Nanobody variants against the bacterial beta-alanine degradation protein BauB

Target, BauB: MQRNKAKSEVQVDNQQVRITKYIFQPDDETGMHKHEYDYVITPIIGGNILLIDAKENKNDAILIASESYFRRAGVEHNVINKSSKVLIFVEIELKK

Starting nanobody, numbered sequentially along the chain: EVQLVESGGGLVQAGGSLRLSCVASGIDISYNQLAWYRQPPGNERDWVATIGVTKTAYADSVKGRFTVSRDNAKNTLYLQMNSLEPEDTATYYCWDMAYDIWGQGTLVTVSS

Predicted complex (target, then binder):
């Protein structure tokens, strides 16, 4: 099954941080990717996501609008919007 | 060492109540996003509730009956389960999203 990629919009990219807005239509995906930096996710429009790691383990999670969370570098996963509505979050990568 | 340990499961009659605990060690959960999941016998794991710092969310099947909360002084996540039904029978797990760690689970059995 082929999914469309989420739209990404870089908002800030300097020596300290990179900030990217991601916009997912229903069933859009990031594709498998590995995070180089520690990062914060701030959901703007939340919903149900499916997380698939590099070993194909799956976990459903719920993003709550305005409830930021932190994750460490090295996470390798594909993120899929499994809600019936658009899902939007801002990703803040911490380069230092 | 980072651990989550669930407790409080057991056998309860339909209509009854239980409070589950998830005690964290090795991390401070005060500002983490945490969740409860459950796995009914022979079925996939289902999302139950999520607690962030300021907001909570619940699966439709438990709204109005279950309440998630945390006690930061005890580094503990709770799930208060009221008006229990046989379909609530499952092993209940807590999950910390930041560290991607799970507890070992606590079994809840609801008899008619």
């Amino acid at each position: 099954m082929q999914r469309n990629k989420a739209k990404s919009e870089v908002q800030v990219d300097n020596q300290q941080v990179r900030i990217t807005k991601y916009i997912f239509q229903p069933d859009d995906e990031t594709g498998m990717h590995k995070h180089e930096y520690d990062y914060v996710i701030t959901p703007i429009i939340g919903g149900n996501i499916l997380l698939i790691d590099a070993k194909e383990n799956k976990n459903d999670a719920i993003l709550i609008a305005s409830e930021s969370y932190f994750r460490r570098a090295g996470v390798e996963h594909n993120v899929i919007n499994k809600s019936s509505k658009v899902l939007i979050f801002v990703e803040i990568e911490l380069k230092k | 060492e980072v651990q989550l340990v669930e407790s409080g499961g057991g056998l309860v009659q339909a209509g009854g109540s239980l409070r589950l605990s998830c005690v964290a060690s090795g991390i401070d959960i005060s500002y983490n996003q945490l969740a409860w999941y459950r796995q009914p016998p022979g079925n996939e794991r289902d999302w139950v509730a999520t607690i962030g710092v300021t907001k909570t969310a619940y699966a439709d099947s438990v709204k109005g009956r279950f309440t998630v909360s945390r006690d930061n002084a005890k580094n503990t996540l709770y799930l208060q389960m009221n008006s229990l039904e046989p379909e609530d029978t499952a092993t209940y797990y807590c999950w910390d999203m930041a560290y991607d760690i799970w507890g070992q689970g606590t079994l809840v059995t609801v008899s008619s």

Every structure and binding outcome here is a prediction, and nothing has been measured.

The first variant makes the replacement K55Q in the nanobody's CDR2 and scores about level with the starting design, which remains the baseline. Like lysine, glutamine lies against target I64 and E67 and hydrogen bonds to S66 and the backbone of A65. It keeps its own backbone bond to E67 and adds a side-chain bond there, to no evident benefit.

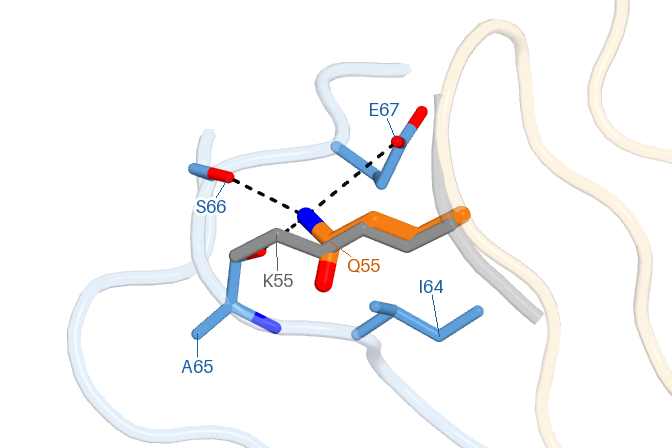
K55Q beside target I64, A65, S66 and E67, with the old side chain in gray, the new one in orange and target residues in blue. The close-ups each come from a single predicted structure, whose polar contacts are dashed; the text counts only contacts that most of the models share.

A98S, in CDR3, is a predicted gain and becomes the baseline. Alanine only grazes target F70 and R71, whereas serine hydrogen bonds to the backbone of F70, in a target strand. The small hydroxyl probably satisfies an exposed backbone group there. Binder Q33 also gains contact with target E67 and a bond to the S68 backbone.

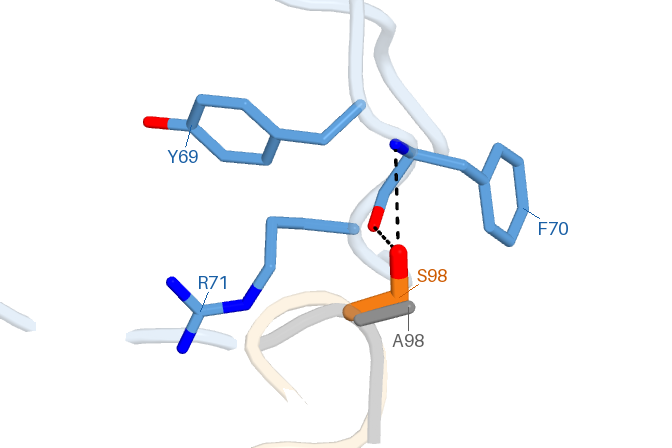
A98S with target Y69, F70 and R71.

With S98V, predicted binding is weaker, so serine stays. Valine rests against target F70 but has no hydroxyl to bond with its backbone, and binder Q33 loses its hold on target E67 and S68. Nonpolar contact seems a poor exchange for these hydrogen bonds.

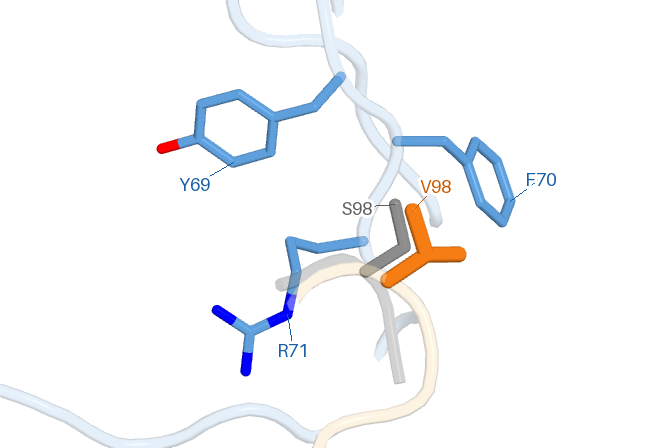
S98V with target Y69, F70 and R71.

K55Q, now made alongside S98, scores above the baseline and is carried forward. Glutamine makes the same contacts as lysine along the target loop from I64 to E67, without the positive charge. The contacts do not explain why a replacement that made no difference earlier helps here.

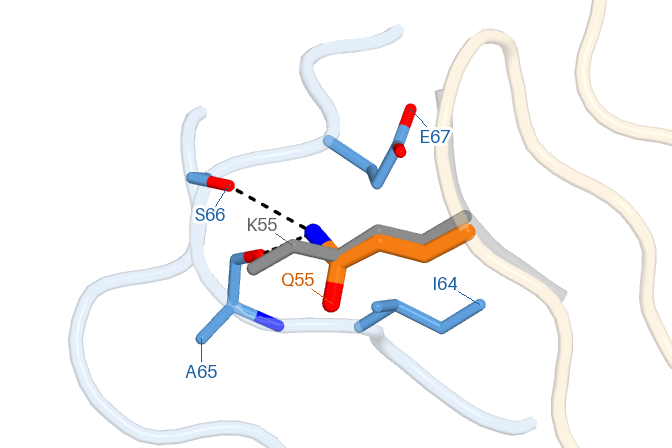
K55Q beside target I64, A65, S66 and E67.

S98G is computed to be unfavorable and is dropped. Glycine keeps the bond from its backbone to target R71, but the side-chain bond to the F70 backbone is gone. That loss is the likely cause, perhaps compounded by a more flexible CDR3.

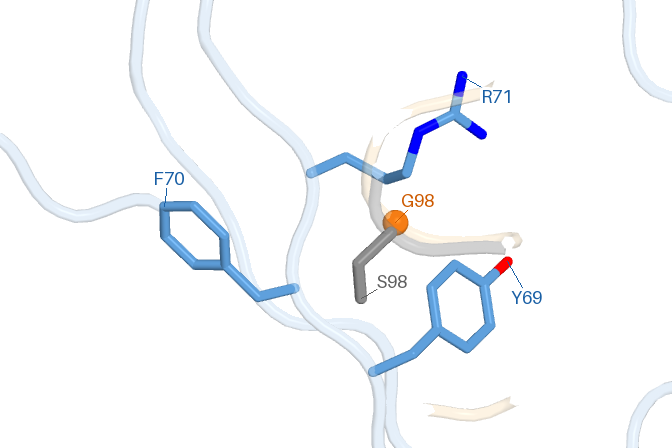
S98G near target Y69, F70 and R71.

The CDR3 replacement W95Y brings a large predicted loss. Tryptophan sits against target A61, while tyrosine hydrogen bonds to target R71 in an altered pose. Binder E44 now touches target K58, but binder Y37 loses its bond to the target's D60 backbone, and binder T54 and Q55 lose their backbone bonds to target E67. The larger ring may help seat the whole nanobody.

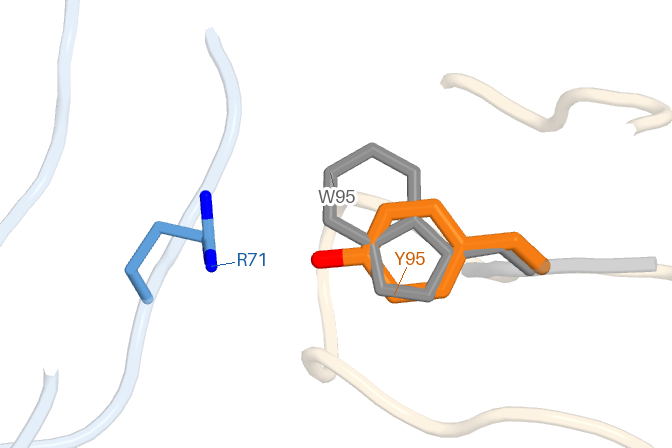
W95Y and target R71, with the old binder laid onto the new pose.

A variant pairing Q33M in CDR1 with W95Q scores below the baseline. Methionine touches target E67 and Y69 but cannot reproduce glutamine's bonds to the E67 and S68 backbones. Binder Q95 finds no lasting partner in place of target A61, and binder S98 loses its backbone bond to target R71. Either replacement could be responsible.

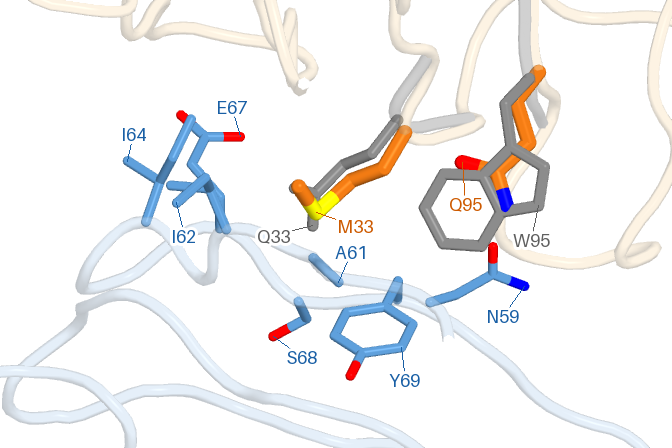
Q33M and W95Q among target N59, A61, I62, I64, E67, S68 and Y69.

Combining V53I in CDR2 with S98G makes predicted binding much weaker. Isoleucine preserves the backbone bond to target E67, but glycine gives up the bonds to target F70 and R71 and hardly meets either. Binder Q55 no longer leans on E67, and binder M97 loses its backbone bond to R71. S98G alone costs less, so V53I appears to add to the damage, at least in this pairing.

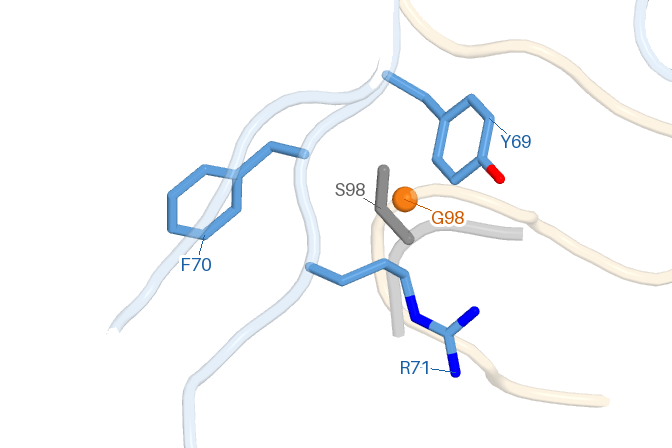
S98G with target Y69, F70 and R71.

Q33K leaves the nanobody far less likely to bind, by the model. Lysine leaves the backbones of target E67 and S68, bonding instead to the I62 backbone and lying against Y69. Binder Y99 gains contact with target R72, but binder T50 parts from target I64 and binder Q55 loses its bonds to target A65 and S66. Despite the nearby acidic E67, no salt bridge forms, and the grip on the loop seems to loosen.

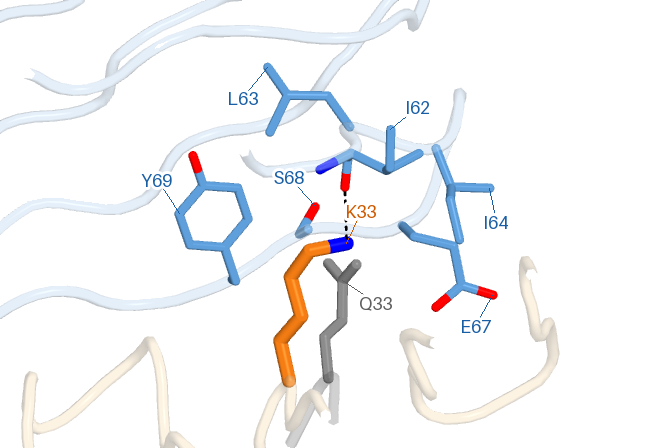
Q33K among target I62, L63, I64, E67, S68 and Y69.

T50F in CDR2 together with M97I in CDR3 scores far below the baseline. Beforehand, T50 touches target I64, while M97 lies on target Y69 and bonds through its backbone to R71. The variant cannot be placed reliably on the target, so there are no new contacts to interpret, and neither replacement can be singled out.

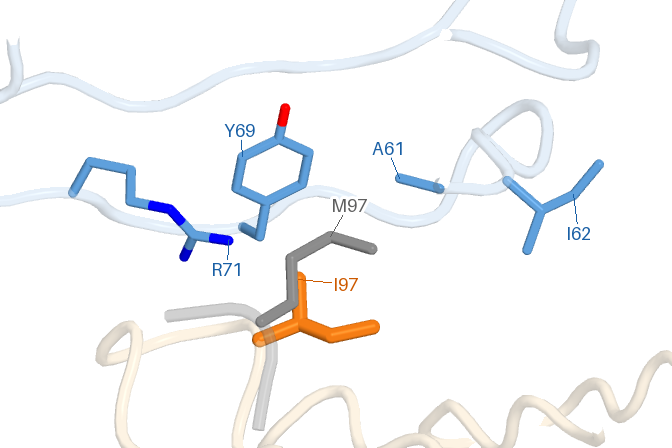
M97I with target A61, I62, Y69 and R71.

On its own, T50K is computed to be strongly unfavorable. Lysine keeps the contact with target I64 and reaches I62, touching it and bonding to its backbone, while binder S98 loses its backbone bond to target R71. The added contacts may be outweighed by the cost of confining a long, charged side chain beside two isoleucines.

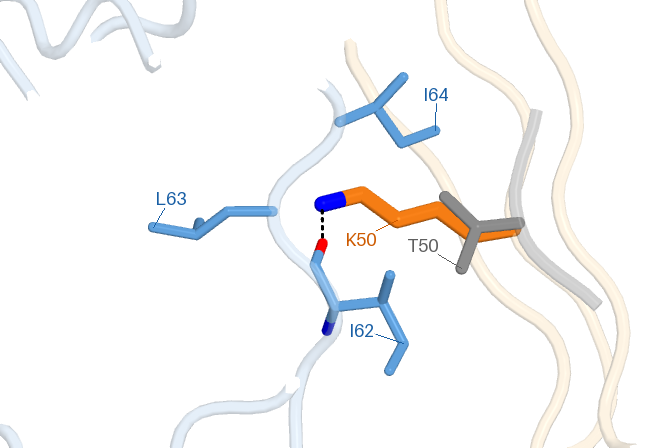
T50K beside target I62, L63 and I64.

A large predicted loss follows the paired CDR2 replacements V53K and T56W. In the baseline, V53 bonds through its backbone to target E67, and T56 only brushes target I64. The variant has no dependable pose, which leaves open whether the new charge, the added bulk or both are at fault.

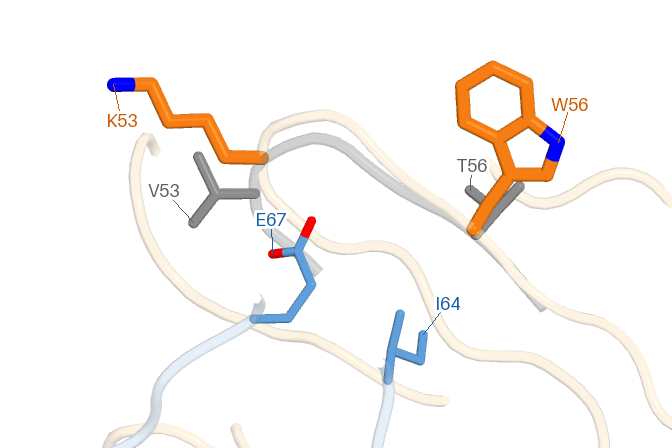
V53K and T56W with target I64 and E67.

Predicted binding is much weaker with Q55Y. Tyrosine still lies against target I64 and E67, but the hydrogen bonds to A65, S66 and E67 all disappear, and binder Q33 lets go of target E67 and S68. New contacts from binder S98 to target F70 and R72 do not compensate. A rigid ring probably cannot follow this loop as glutamine and lysine do.

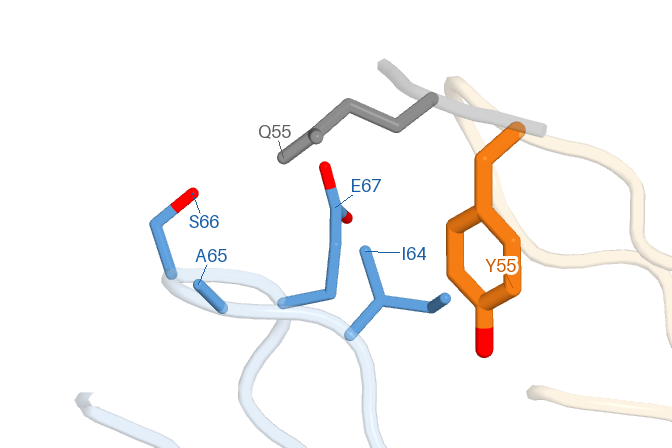
Q55Y beside target I64, A65, S66 and E67.

M97W scores far below the baseline. Tryptophan retains methionine's contacts with target Y69 and R71 and spreads onto A61 and L63, while binder S98 and Y99 settle against target F70 and R72, respectively. However, binder W95 loses A61, and binder Q33 loses its packing against target E67 and its bond to S68. The bulky ring appears to gain contacts by displacing useful neighbors.

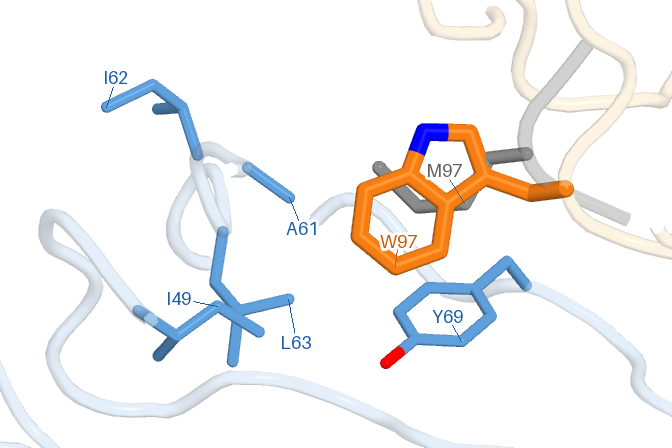
M97W among target I49, A61, I62, L63 and Y69.

T56I leaves predicted binding essentially unchanged, and the baseline keeps threonine. Threonine only skims target I64 and isoleucine has no consistent target contact, which suggests that this position contributes little to the interface.

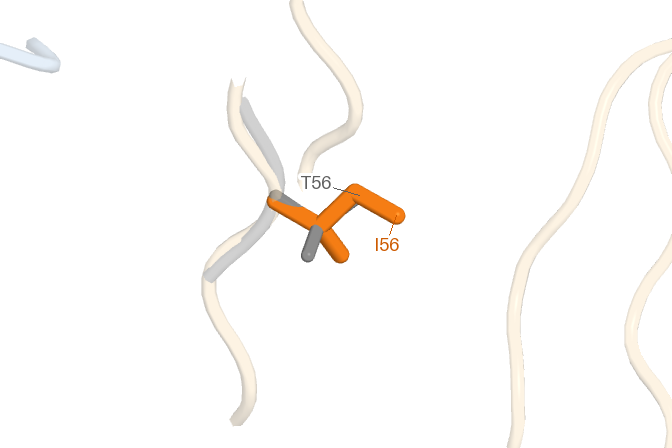
T56I, with no target residue close enough to be drawn.

S98Y is a large predicted loss. Tyrosine lies against target F70 and hydrogen bonds to R72, but gives up serine's bonds to the F70 backbone and to R71. Binder Q33 also loses packing against target E67 and its bond to S68. Tyrosine's hydroxyl presumably sits too far out to do the work of serine's.

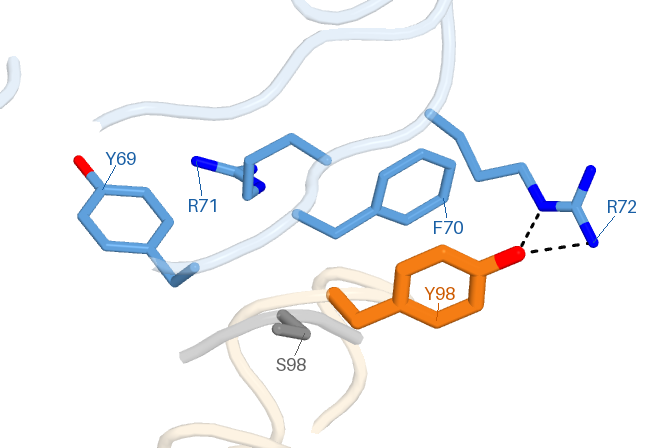
S98Y with target Y69, F70, R71 and R72.

Together, T54Y in CDR2 and Y99E in CDR3 are computed to be favorable, and both join the baseline. Y54 keeps the backbone bond to target E67 and trades threonine's side-chain bond for packing against that residue. E99 forms a salt bridge with target R72, where Y99 has no stable contact. The charge pairing is a plausible source of the gain, but neither replacement is tested alone.

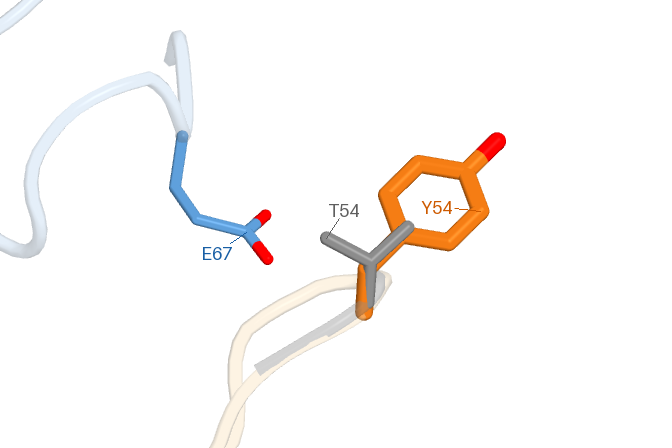
T54Y beside target E67.

Against this baseline, S98A makes the nanobody much less likely to bind, by the model. Alanine keeps the backbone bond to target R71 but loses the bond to the F70 backbone, and binder D100 no longer presses against R71. As with the other replacements for serine, the outcome points to a closely placed hydroxyl as the useful feature.

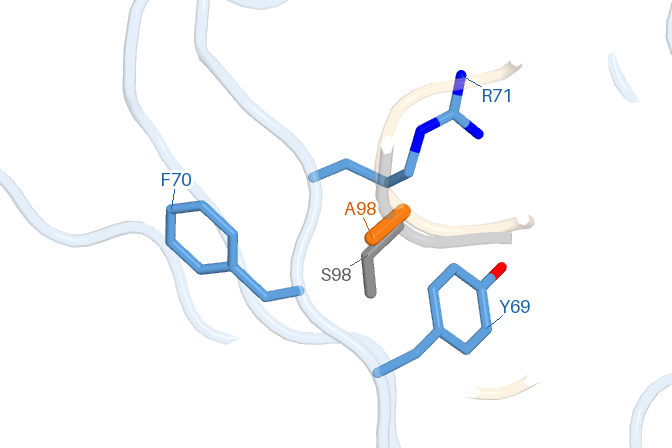
S98A with target Y69, F70 and R71.

The best design overall carries T54Y, K55Q, A98S and Y99E. It scores far above the starting nanobody, and its interface is predicted with confidence.

Final nanobody: EVQLVESGGGLVQAGGSLRLSCVASGIDISYNQLAWYRQPPGNERDWVATIGVYQTAYADSVKGRFTVSRDNAKNTLYLQMNSLEPEDTATYYCWDMSEDIWGQGTLVTVSS

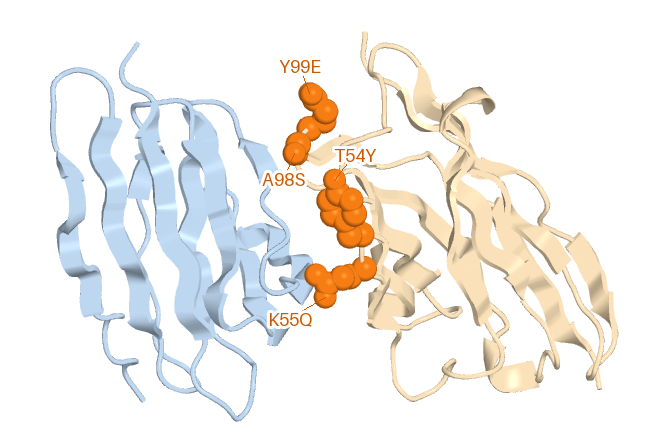
The whole final complex, with the target in pale blue, the binder in pale orange and the side chains that differ from the start as orange spheres.

The predictions favor a binder that hydrogen bonds to the target loop from I64 to S68 and covers the strands on either side. At the loop, they favor glutamine at binder positions 33 and 55, where flexible amides can reach the target backbone, along with backbone bonds from binder positions 53 to 55 to target E67. Beside target F70, binder position 98 does best with serine, ahead of glycine, alanine, valine and tyrosine. Acidic side chains appear to suit the neighboring arginines, with binder D100 paired to target R71 and binder E99 to target R72, although the gain with E99 is seen only together with Y54.

Nonpolar contact is best supplied by binder W95 on target A61, M97 on target Y69 and the compact T50 on target I64. Framework residues Y37, W47 and W102 meet target D60, I62 and N59, respectively, though no variant tests them. The predictions argue against lysine at binder position 33 or 50, a smaller residue at 95, and bulky rings at 55, 97 or 98. Several of those replacements add contacts of their own while disturbing others, so a new side chain is best judged by what happens across the whole interface.